# Lecture Notes: Designing a Minibinder Against a NifU N-Terminal Domain Protein

The target is the NIF system FeS cluster assembly NifU N-terminal domain-containing protein from Gammaproteobacteria.

Target sequence: MKLLKNKQHDLYNTTVMDLFYRSRYCENNNKLKGVSIECKKSDVATGSILKLICKTENNKISSARYQVYGCPYLMASAEWLCETVQGKSASQLKKLKIMDLMKILSIPTERKSIILILEDVVDGIRLQL

Starting binder, the first incumbent: QMSLKELLKELRKMFLKNGFPSKFEAFFEAWEDDGTSSSKEERVIETFFEYFELMQQILEKRQ

Folding the sequences together gives this model.
């Protein structure tokens, strides 16, 4: 039954819990003021949505915020991503190994589309730097 | 059986009760921007229970 999961099989690891609890980069209900760049990507198969909103200084990301609809792994991934892209240039963004999140967050293989959404959003932001 | 509006209210209450209003606002903004599909209800229900499970796990570990 979907609603009665065995905790031993589906427990979130401590990294997912810490990212979710920290909640540092969630975008509040107001838009960022001033000049910003943004990218929104979605995955039709899962109905997942990720939007990344960034400010830049000297061709580097000076702040990043996210809005997300999707599972806890996607939410934790978005929080991780906003932290990771701080201070990065376009060439540094191109070199990010976002696939490493599969191991870091213990993302189930059937949810690998999370990585694809993150890669797409990062590419969309990178091309606007 | 709960309507989508009722499910969203319960999710919001759960987030506020556990001190995570910013996460709910970000979730709600992304969901409204999509603006499509009757299949949203099933996905909202599944997402609600996944976050409920995660929050219960966090509360247990903090005790």

All structures here were modelled and all effects on binding were judged in silico from the modelled interface; nothing was measured.

## Helix 3 and the loop at position 20

Step 1 was a single replacement, L54F, on the binder's third helix. Leu54 sat against the target's Tyr12, Phe20 and Pro72. As a result of L54F, predicted affinity decreased, and the incumbent stayed. The model could not place Phe54 with confidence, so no new contacts can be read. The larger ring may not have fitted this version of the binder.

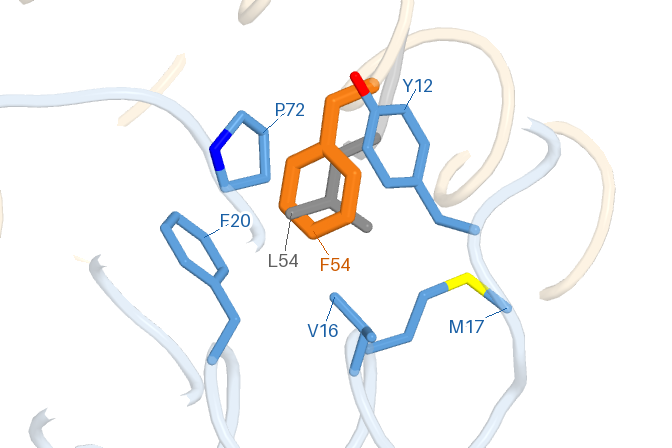
Close-up of L54F near the target's Tyr12, Val16, Met17, Phe20 and Pro72, with the old side chain in gray, the new one in orange and the target's residues in blue. Here and below, any dashes link polar atoms that lie close in one sampled model; the discussion ignores those that don't recur across predictions.

Step 2 joined F20D + E50W + I58L. The binder's Phe20, in a loop, touched the target's Phe20 and Tyr21. Glu50 packed on Pro72 and formed a salt bridge with Arg111, while Ile58 lay against Met17 and Phe20. In silico, the trio should have lowered affinity for the target by a wide margin, so it was dropped. None of the new side chains had a reliable position. F20D put a charge beside two aromatic rings and E50W removed the partner of Arg111; either could have hurt, but the step cannot separate them.

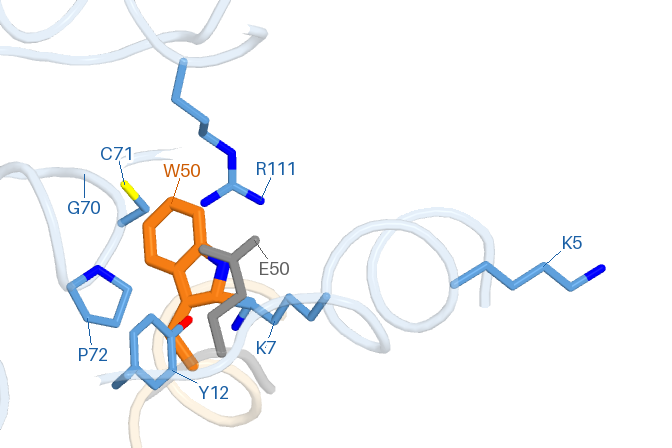
Close-up of E50W, with the target's Tyr12, Pro72 and Arg111 among the residues drawn.

Step 3 was K40Q + V44I + Q57E. Lys40 had no lasting contact and Val44 only grazed the target's Tyr69. Gln57 did more: it packed on Leu11, Tyr12 and Met17, and its side chain hydrogen-bonded to the backbone of Tyr12. Computationally, the binder carrying all three bound unfavorably compared with the incumbent, which was kept. The modelled pose was too uncertain to show what replaced those contacts. The new negative charge at 57 is one possible cause, not an isolated one.

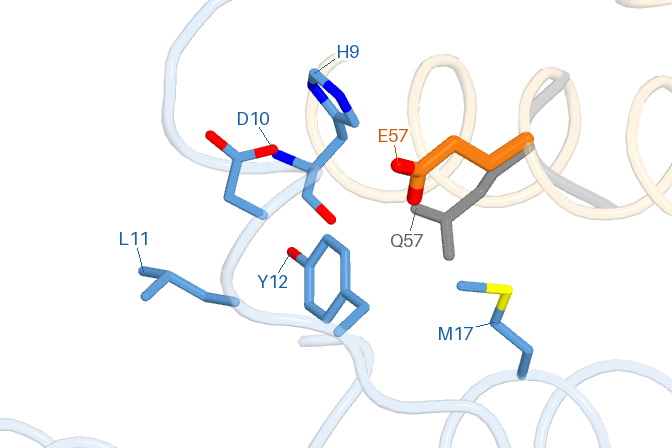
Close-up of Q57E beside the target's Leu11, Tyr12 and Met17.

## Position 30 on helix 2, and its partners

Step 4 was A30I + S37G. Ala30, on the second helix, packed on the target's Gln67, Val68 and Tyr69; Ser37 had no steady contact. When the pair was applied, contact with the target was predicted to persist at about the same strength, and the incumbent stayed. Ile30 still packed on Gln67 and Val68 but no longer on Tyr69, and Gly37 touched nothing steadily. The extra bulk brought no clear return here.

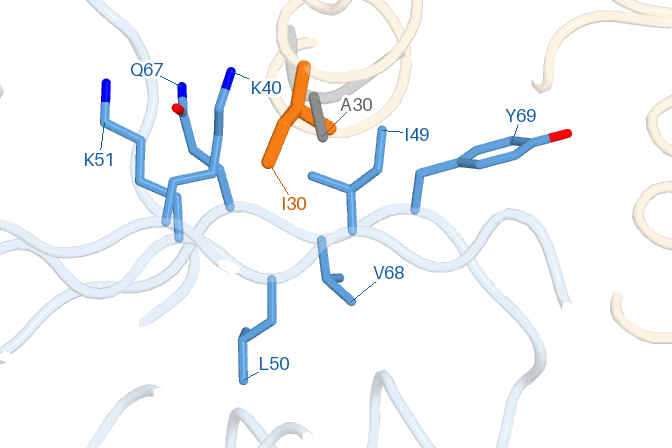
Close-up of A30I against the target's Ile49, Gln67, Val68 and Tyr69.

Step 5 combined F20L + A30I + L54F, again on the starting design, whose contacts at these positions are given above. Consider the three together, which were predicted to improve binding plainly; all three were carried forward. Leu20 kept the target's Phe20 and Tyr21. Ile30 now reached Ile49 and Lys51 as well as Gln67, Val68 and Tyr69, and Phe54 packed on Tyr12, Val16, Met17, Phe20 and Pro72. L54F had fared worse alone, so its partners probably mattered, but no variant shows which one.

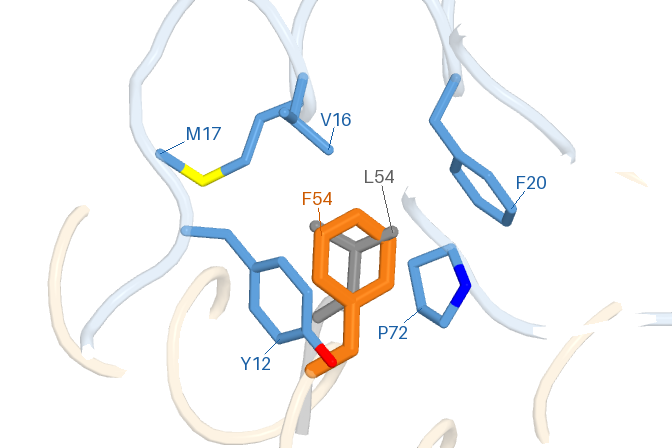
Close-up of L54F beside the target's Tyr12, Val16, Met17, Phe20 and Pro72.

## Phe27 and the length of helix 3

Step 6 was F27R + E29L + K61Q. In the new incumbent, Phe27 packed on the target's Tyr69 and Met75, Glu29 on Asn29, and Lys61 on Met17. As a result of the three replacements, predicted affinity decreased sharply, and none was kept. No dependable contacts emerged for the new residues. Trading a ring for a positive charge at 27 is a likely contributor, though the others changed too.

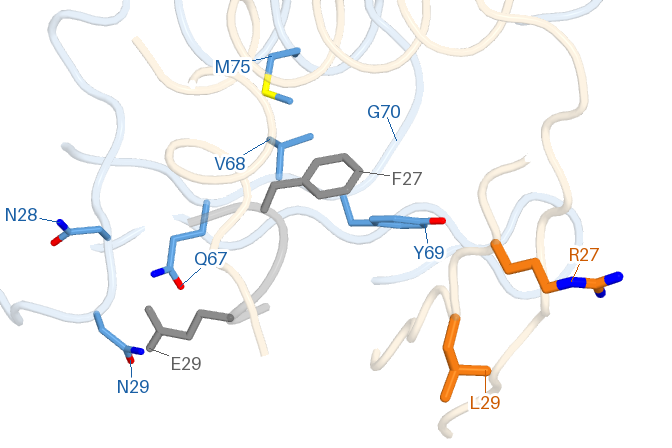
Close-up of F27R and E29L laid onto the earlier design's pose, with the target's Asn29, Tyr69 and Met75 among the residues drawn.

Step 7 was E53P alone. Glu53 lies in helix 3 and made no steady contact with the target. In silico, E53P should have lowered affinity for the target, and the incumbent stayed. Pro53 made no steady contact either, so the cause was probably within the binder: proline tends to disrupt a helix.

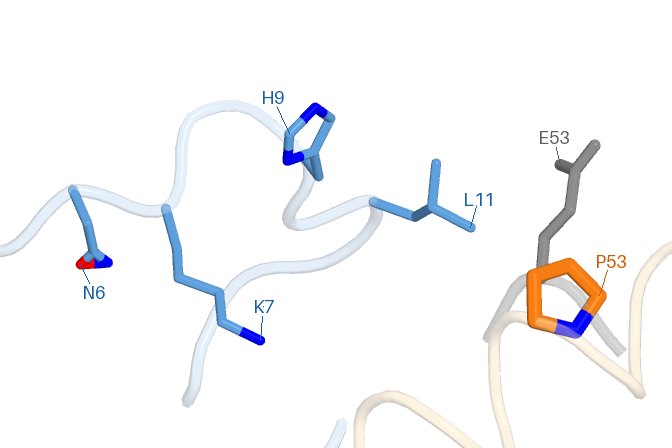
Close-up of E53P, with the target's Asn6, Lys7, His9 and Leu11 drawn.

Step 8 was E29F + F54Y + M55L. Glu29 packed on the target's Asn29, Phe54 on its five-residue pocket, and Met55 on Phe20. Computationally, the binder carrying this trio bound far less favorably than the incumbent, which was retained. The model offered no trustworthy placement for any of the three. Tyr54 would bring a polar hydroxyl into a largely greasy pocket, a plausible but unisolated problem.

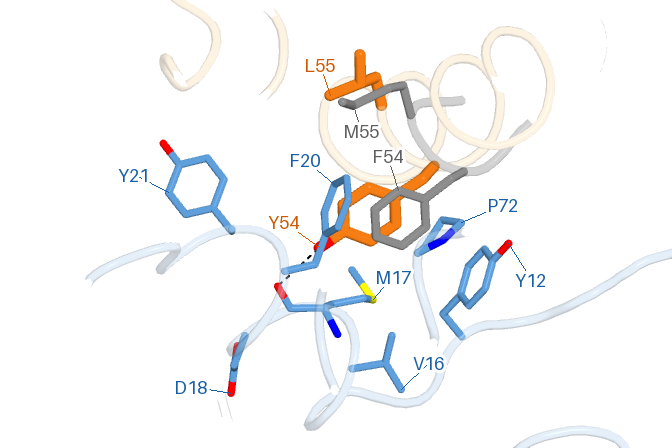
Close-up of F54Y and M55L near the target's Tyr12, Met17, Phe20 and Pro72.

Step 9 was F27Y + D34Y + F52I. Phe27 packed on the target's Tyr69 and Met75, Asp34 on Ile49, and Phe52 touched nothing steadily. When these replacements were applied, contact with the target was predicted to weaken greatly, and the incumbent stood. The new side chains could not be located confidently. The contacts do not say which change did the damage.

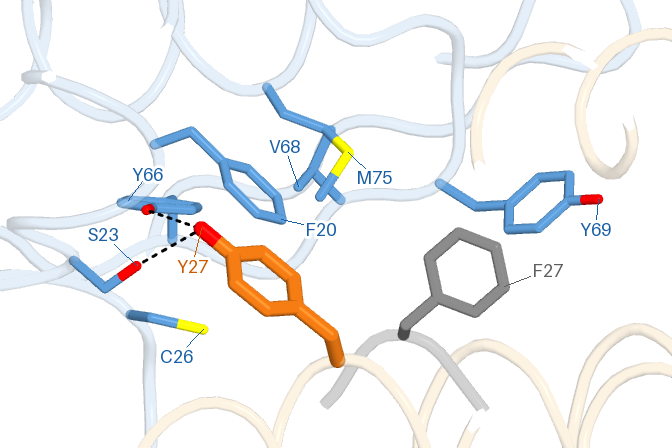
Close-up of F27Y around the target's Tyr69 and Met75.

## Position 57, then the loop and helix 2 again

Step 10 tested Q57E by itself. Gln57 now packed on the target's Leu11, and its side chain still hydrogen-bonded to the backbone of Tyr12. Consider Q57E, which was predicted to worsen binding by a large margin; Gln57 remained. Glu57 had no confident position. With nothing else changed, the loss belongs to this replacement, perhaps because a negative charge suits the spot less well than a neutral amide.

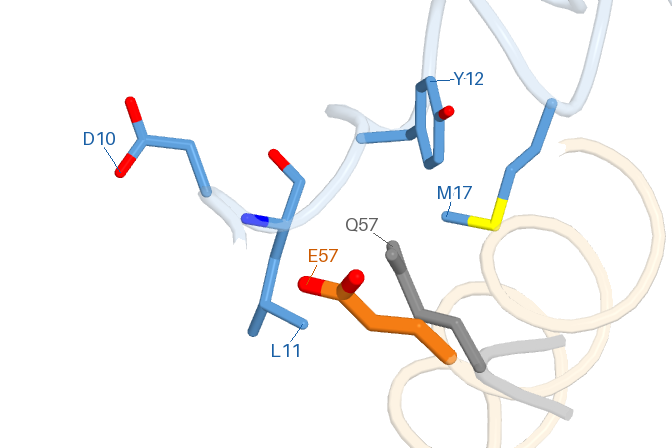
Close-up of Q57E laid onto the earlier design's pose, beside the target's Leu11, Tyr12 and Met17.

Step 11 was L20V + E53Q + K61E. Leu20 packed on the target's Phe20 and Tyr21, Glu53 had no steady contact, and Lys61 lay against Met17. As a result of the three, predicted affinity decreased markedly, and the incumbent was unchanged. No new contact could be trusted. Val20 is smaller and may fill the space less well, but the other two edits share the blame.

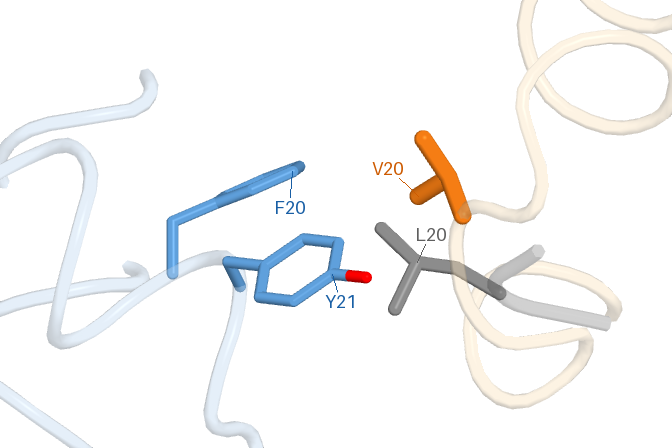
Close-up of L20V beside the target's Phe20 and Tyr21.

Step 12 was I30S + R43H. Ile30 packed on the target's Ile49, Lys51, Gln67, Val68 and Tyr69. Arg43 packed on Thr46, and its side chain hydrogen-bonded to the backbone of Val44. In silico, the pair should have lowered affinity for the target substantially, so both old residues stayed. Neither newcomer was placed reliably. Ser30 is small and polar where Ile30 had been greasy, which may explain part of the loss.

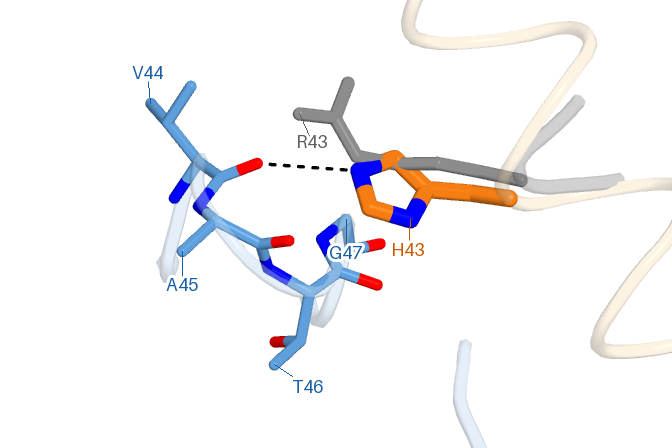
Close-up of R43H near the target's Val44, Ala45, Thr46 and Gly47.

## The loop after helix 2, and position 51

Step 13 was T36K + S39F. Neither Thr36, near the end of helix 2, nor Ser39, in the loop that follows, had a steady contact with the target. Computationally, the binder carrying the pair bound far more favorably than the incumbent, and both replacements were carried forward. Phe39 packed on Val44, Gly47, Ser48, Ile49 and Tyr69, while Lys36 still touched nothing steadily. Elsewhere, the binder's Phe48 gained Tyr69, and Asp34 exchanged Ile49 for Lys40. The new aromatic surface at 39 is the likeliest source of the gain, though the pair was never split.

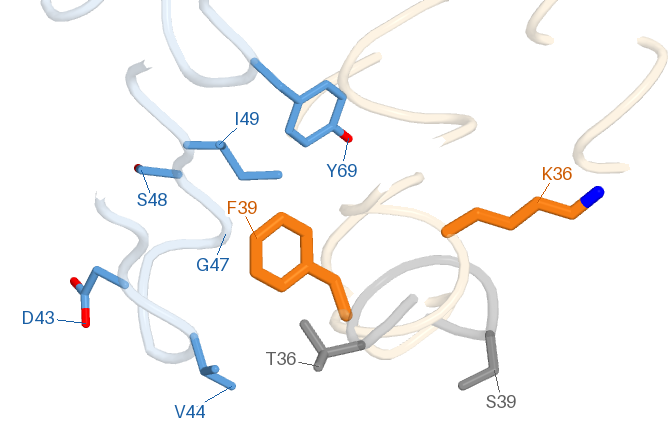
Close-up of S39F and T36K, the old binder laid onto the new pose, with the target's Val44, Gly47, Ser48, Ile49 and Tyr69 among the residues drawn.

Step 14 was Y51V alone. Tyr51, on helix 3, packed on the target's Phe20, Gly70, Cys71 and Pro72, and its side chain hydrogen-bonded to the backbone of Gly70 and Cys71. When Y51V was applied, contact with the target was predicted to strengthen plainly, and Val51 was carried forward. Yet Val51 packed only on Met75, with Phe27 also gaining Met75. The contact list does not explain the improvement.

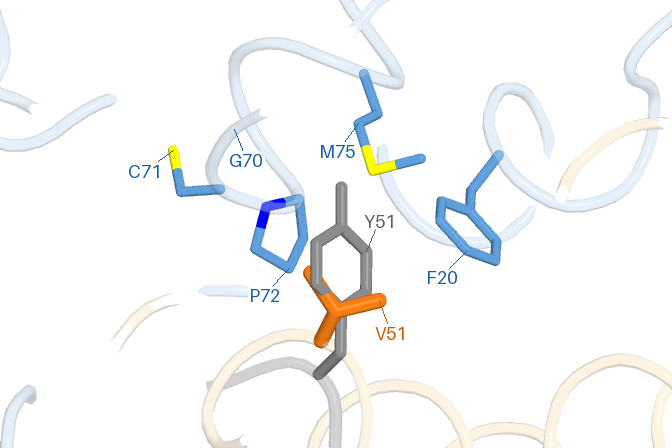
Close-up of Y51V near the target's Phe20, Gly70, Cys71, Pro72 and Met75.

Step 15 was D34E. Asp34 packed on the target's Lys40 and formed a salt bridge with it. Consider D34E, which was predicted to leave binding about as it was; Asp34 stayed. Glu34 kept the salt bridge, added a hydrogen bond to Ser42 and packed on Ile49. The retained negative charge probably accounts for the small effect.

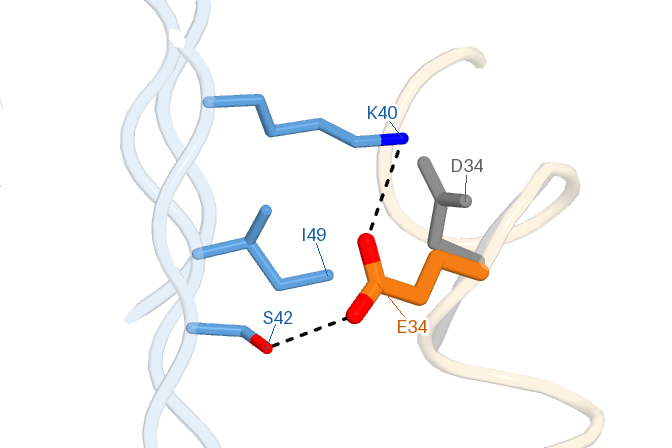
Close-up of D34E beside the target's Lys40, Ser42 and Ile49.

## The rim, and the core once more

Step 16 was E29A + R62W. Glu29 hydrogen-bonded to the target's Asn29 and Gln67 and packed on Asn29; Arg62 hydrogen-bonded to Tyr21 and packed on it. As a result of the pair, predicted affinity held at about the same level, and the incumbent stayed. Neither Ala29 nor Trp62 made a steady contact. The lost contacts may have been worth little, or the two effects may have offset each other.

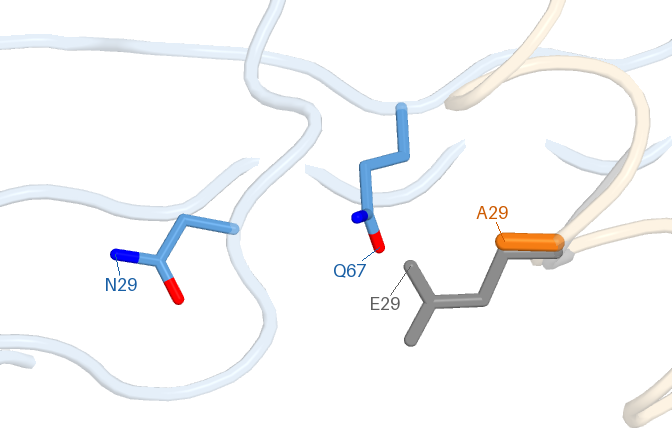
Close-up of E29A near the target's Asn29 and Gln67.

Step 17 was V51A + M55L. Val51 packed on the target's Met75, and Met55 on Phe20. In silico, the pair should have lowered affinity for the target by a large amount, so neither was kept. Both new side chains lacked a confident position. Ala51 offers less greasy surface than Val51, a possible factor that cannot be separated from M55L.

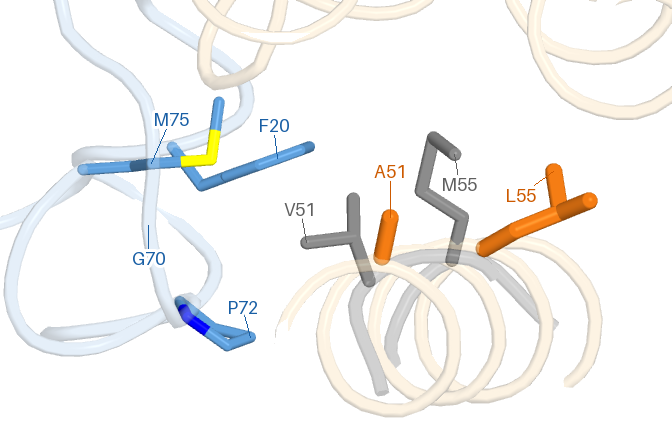
Close-up of V51A and M55L laid onto the earlier design's pose, near the target's Phe20 and Met75.

Step 18 was L20E + E25T + F27Y. Leu20 packed on the target's Phe20 and Tyr21, Glu25 only brushed Asn29, and Phe27 packed on Tyr69 and Met75. Computationally, the binder carrying all three bound far less favorably than the incumbent, which was kept. The model gave no firm contacts for them. Glu20 would set a charge against aromatic rings, a likely but unproven cause.

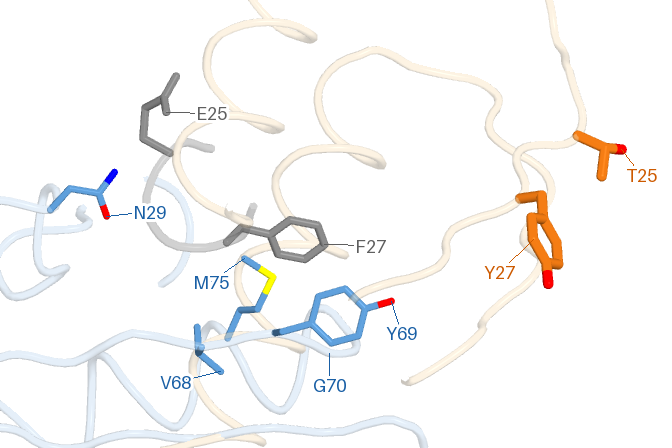
Close-up of F27Y and E25T laid onto the earlier design's pose, with the target's Asn29, Tyr69 and Met75 among the residues drawn.

The overall best was therefore the incumbent from step 14. It carried F20L + A30I + T36K + S39F + Y51V + L54F and was predicted to bind far better than the starting design.

Final binder sequence: QMSLKELLKELRKMFLKNGLPSKFEAFFEIWEDDGKSSFKEERVIETFFEVFEFMQQILEKRQ

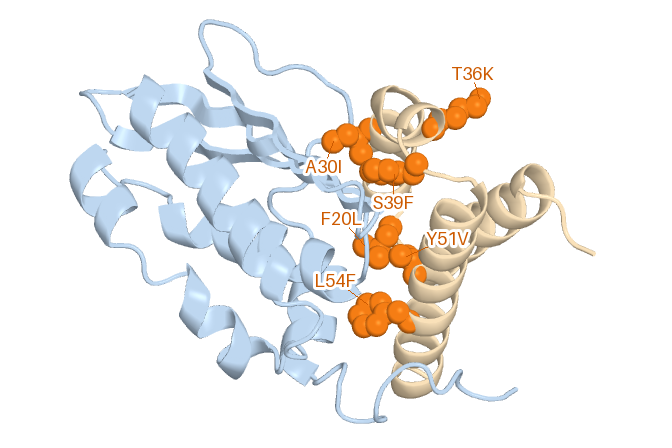
The whole final complex, with the target in pale blue, the binder in pale orange and the side chains that differ from the start as orange spheres.

## What this target wants from a binder

The predictions favored a greasy centre. Leu20 and Phe54 met the target's Phe20, with Phe54 also reaching Tyr12, Val16, Met17 and Pro72. Phe27, Ile30 and Phe39 gathered around Tyr69. Phe54 was favored only alongside F20L and A30I, and Phe39 only alongside T36K, so those lessons belong to the combinations.

Position 51 favored Val over Tyr in a clean test, a warning that more contacts need not mean better predicted binding. Position 57 favored Gln, since Glu lost even when tested alone. Position 34 accepted Asp or Glu opposite Lys40. Glu50 paired with Arg111, and the one set that removed it fared far worse.

The predictions advised against proline at 53, the clearest warning about the helix itself. They also gave reason for caution over charge at 20 or 27, a hydroxyl at 27 or 54, and Ser at 30, although each was seen only in a losing combination. M55L appeared in two such combinations and was never tested alone. At the rim, Glu29 and Arg62 could be replaced together by Ala and Trp with little predicted change, so the greasy centre was the better place to spend design effort.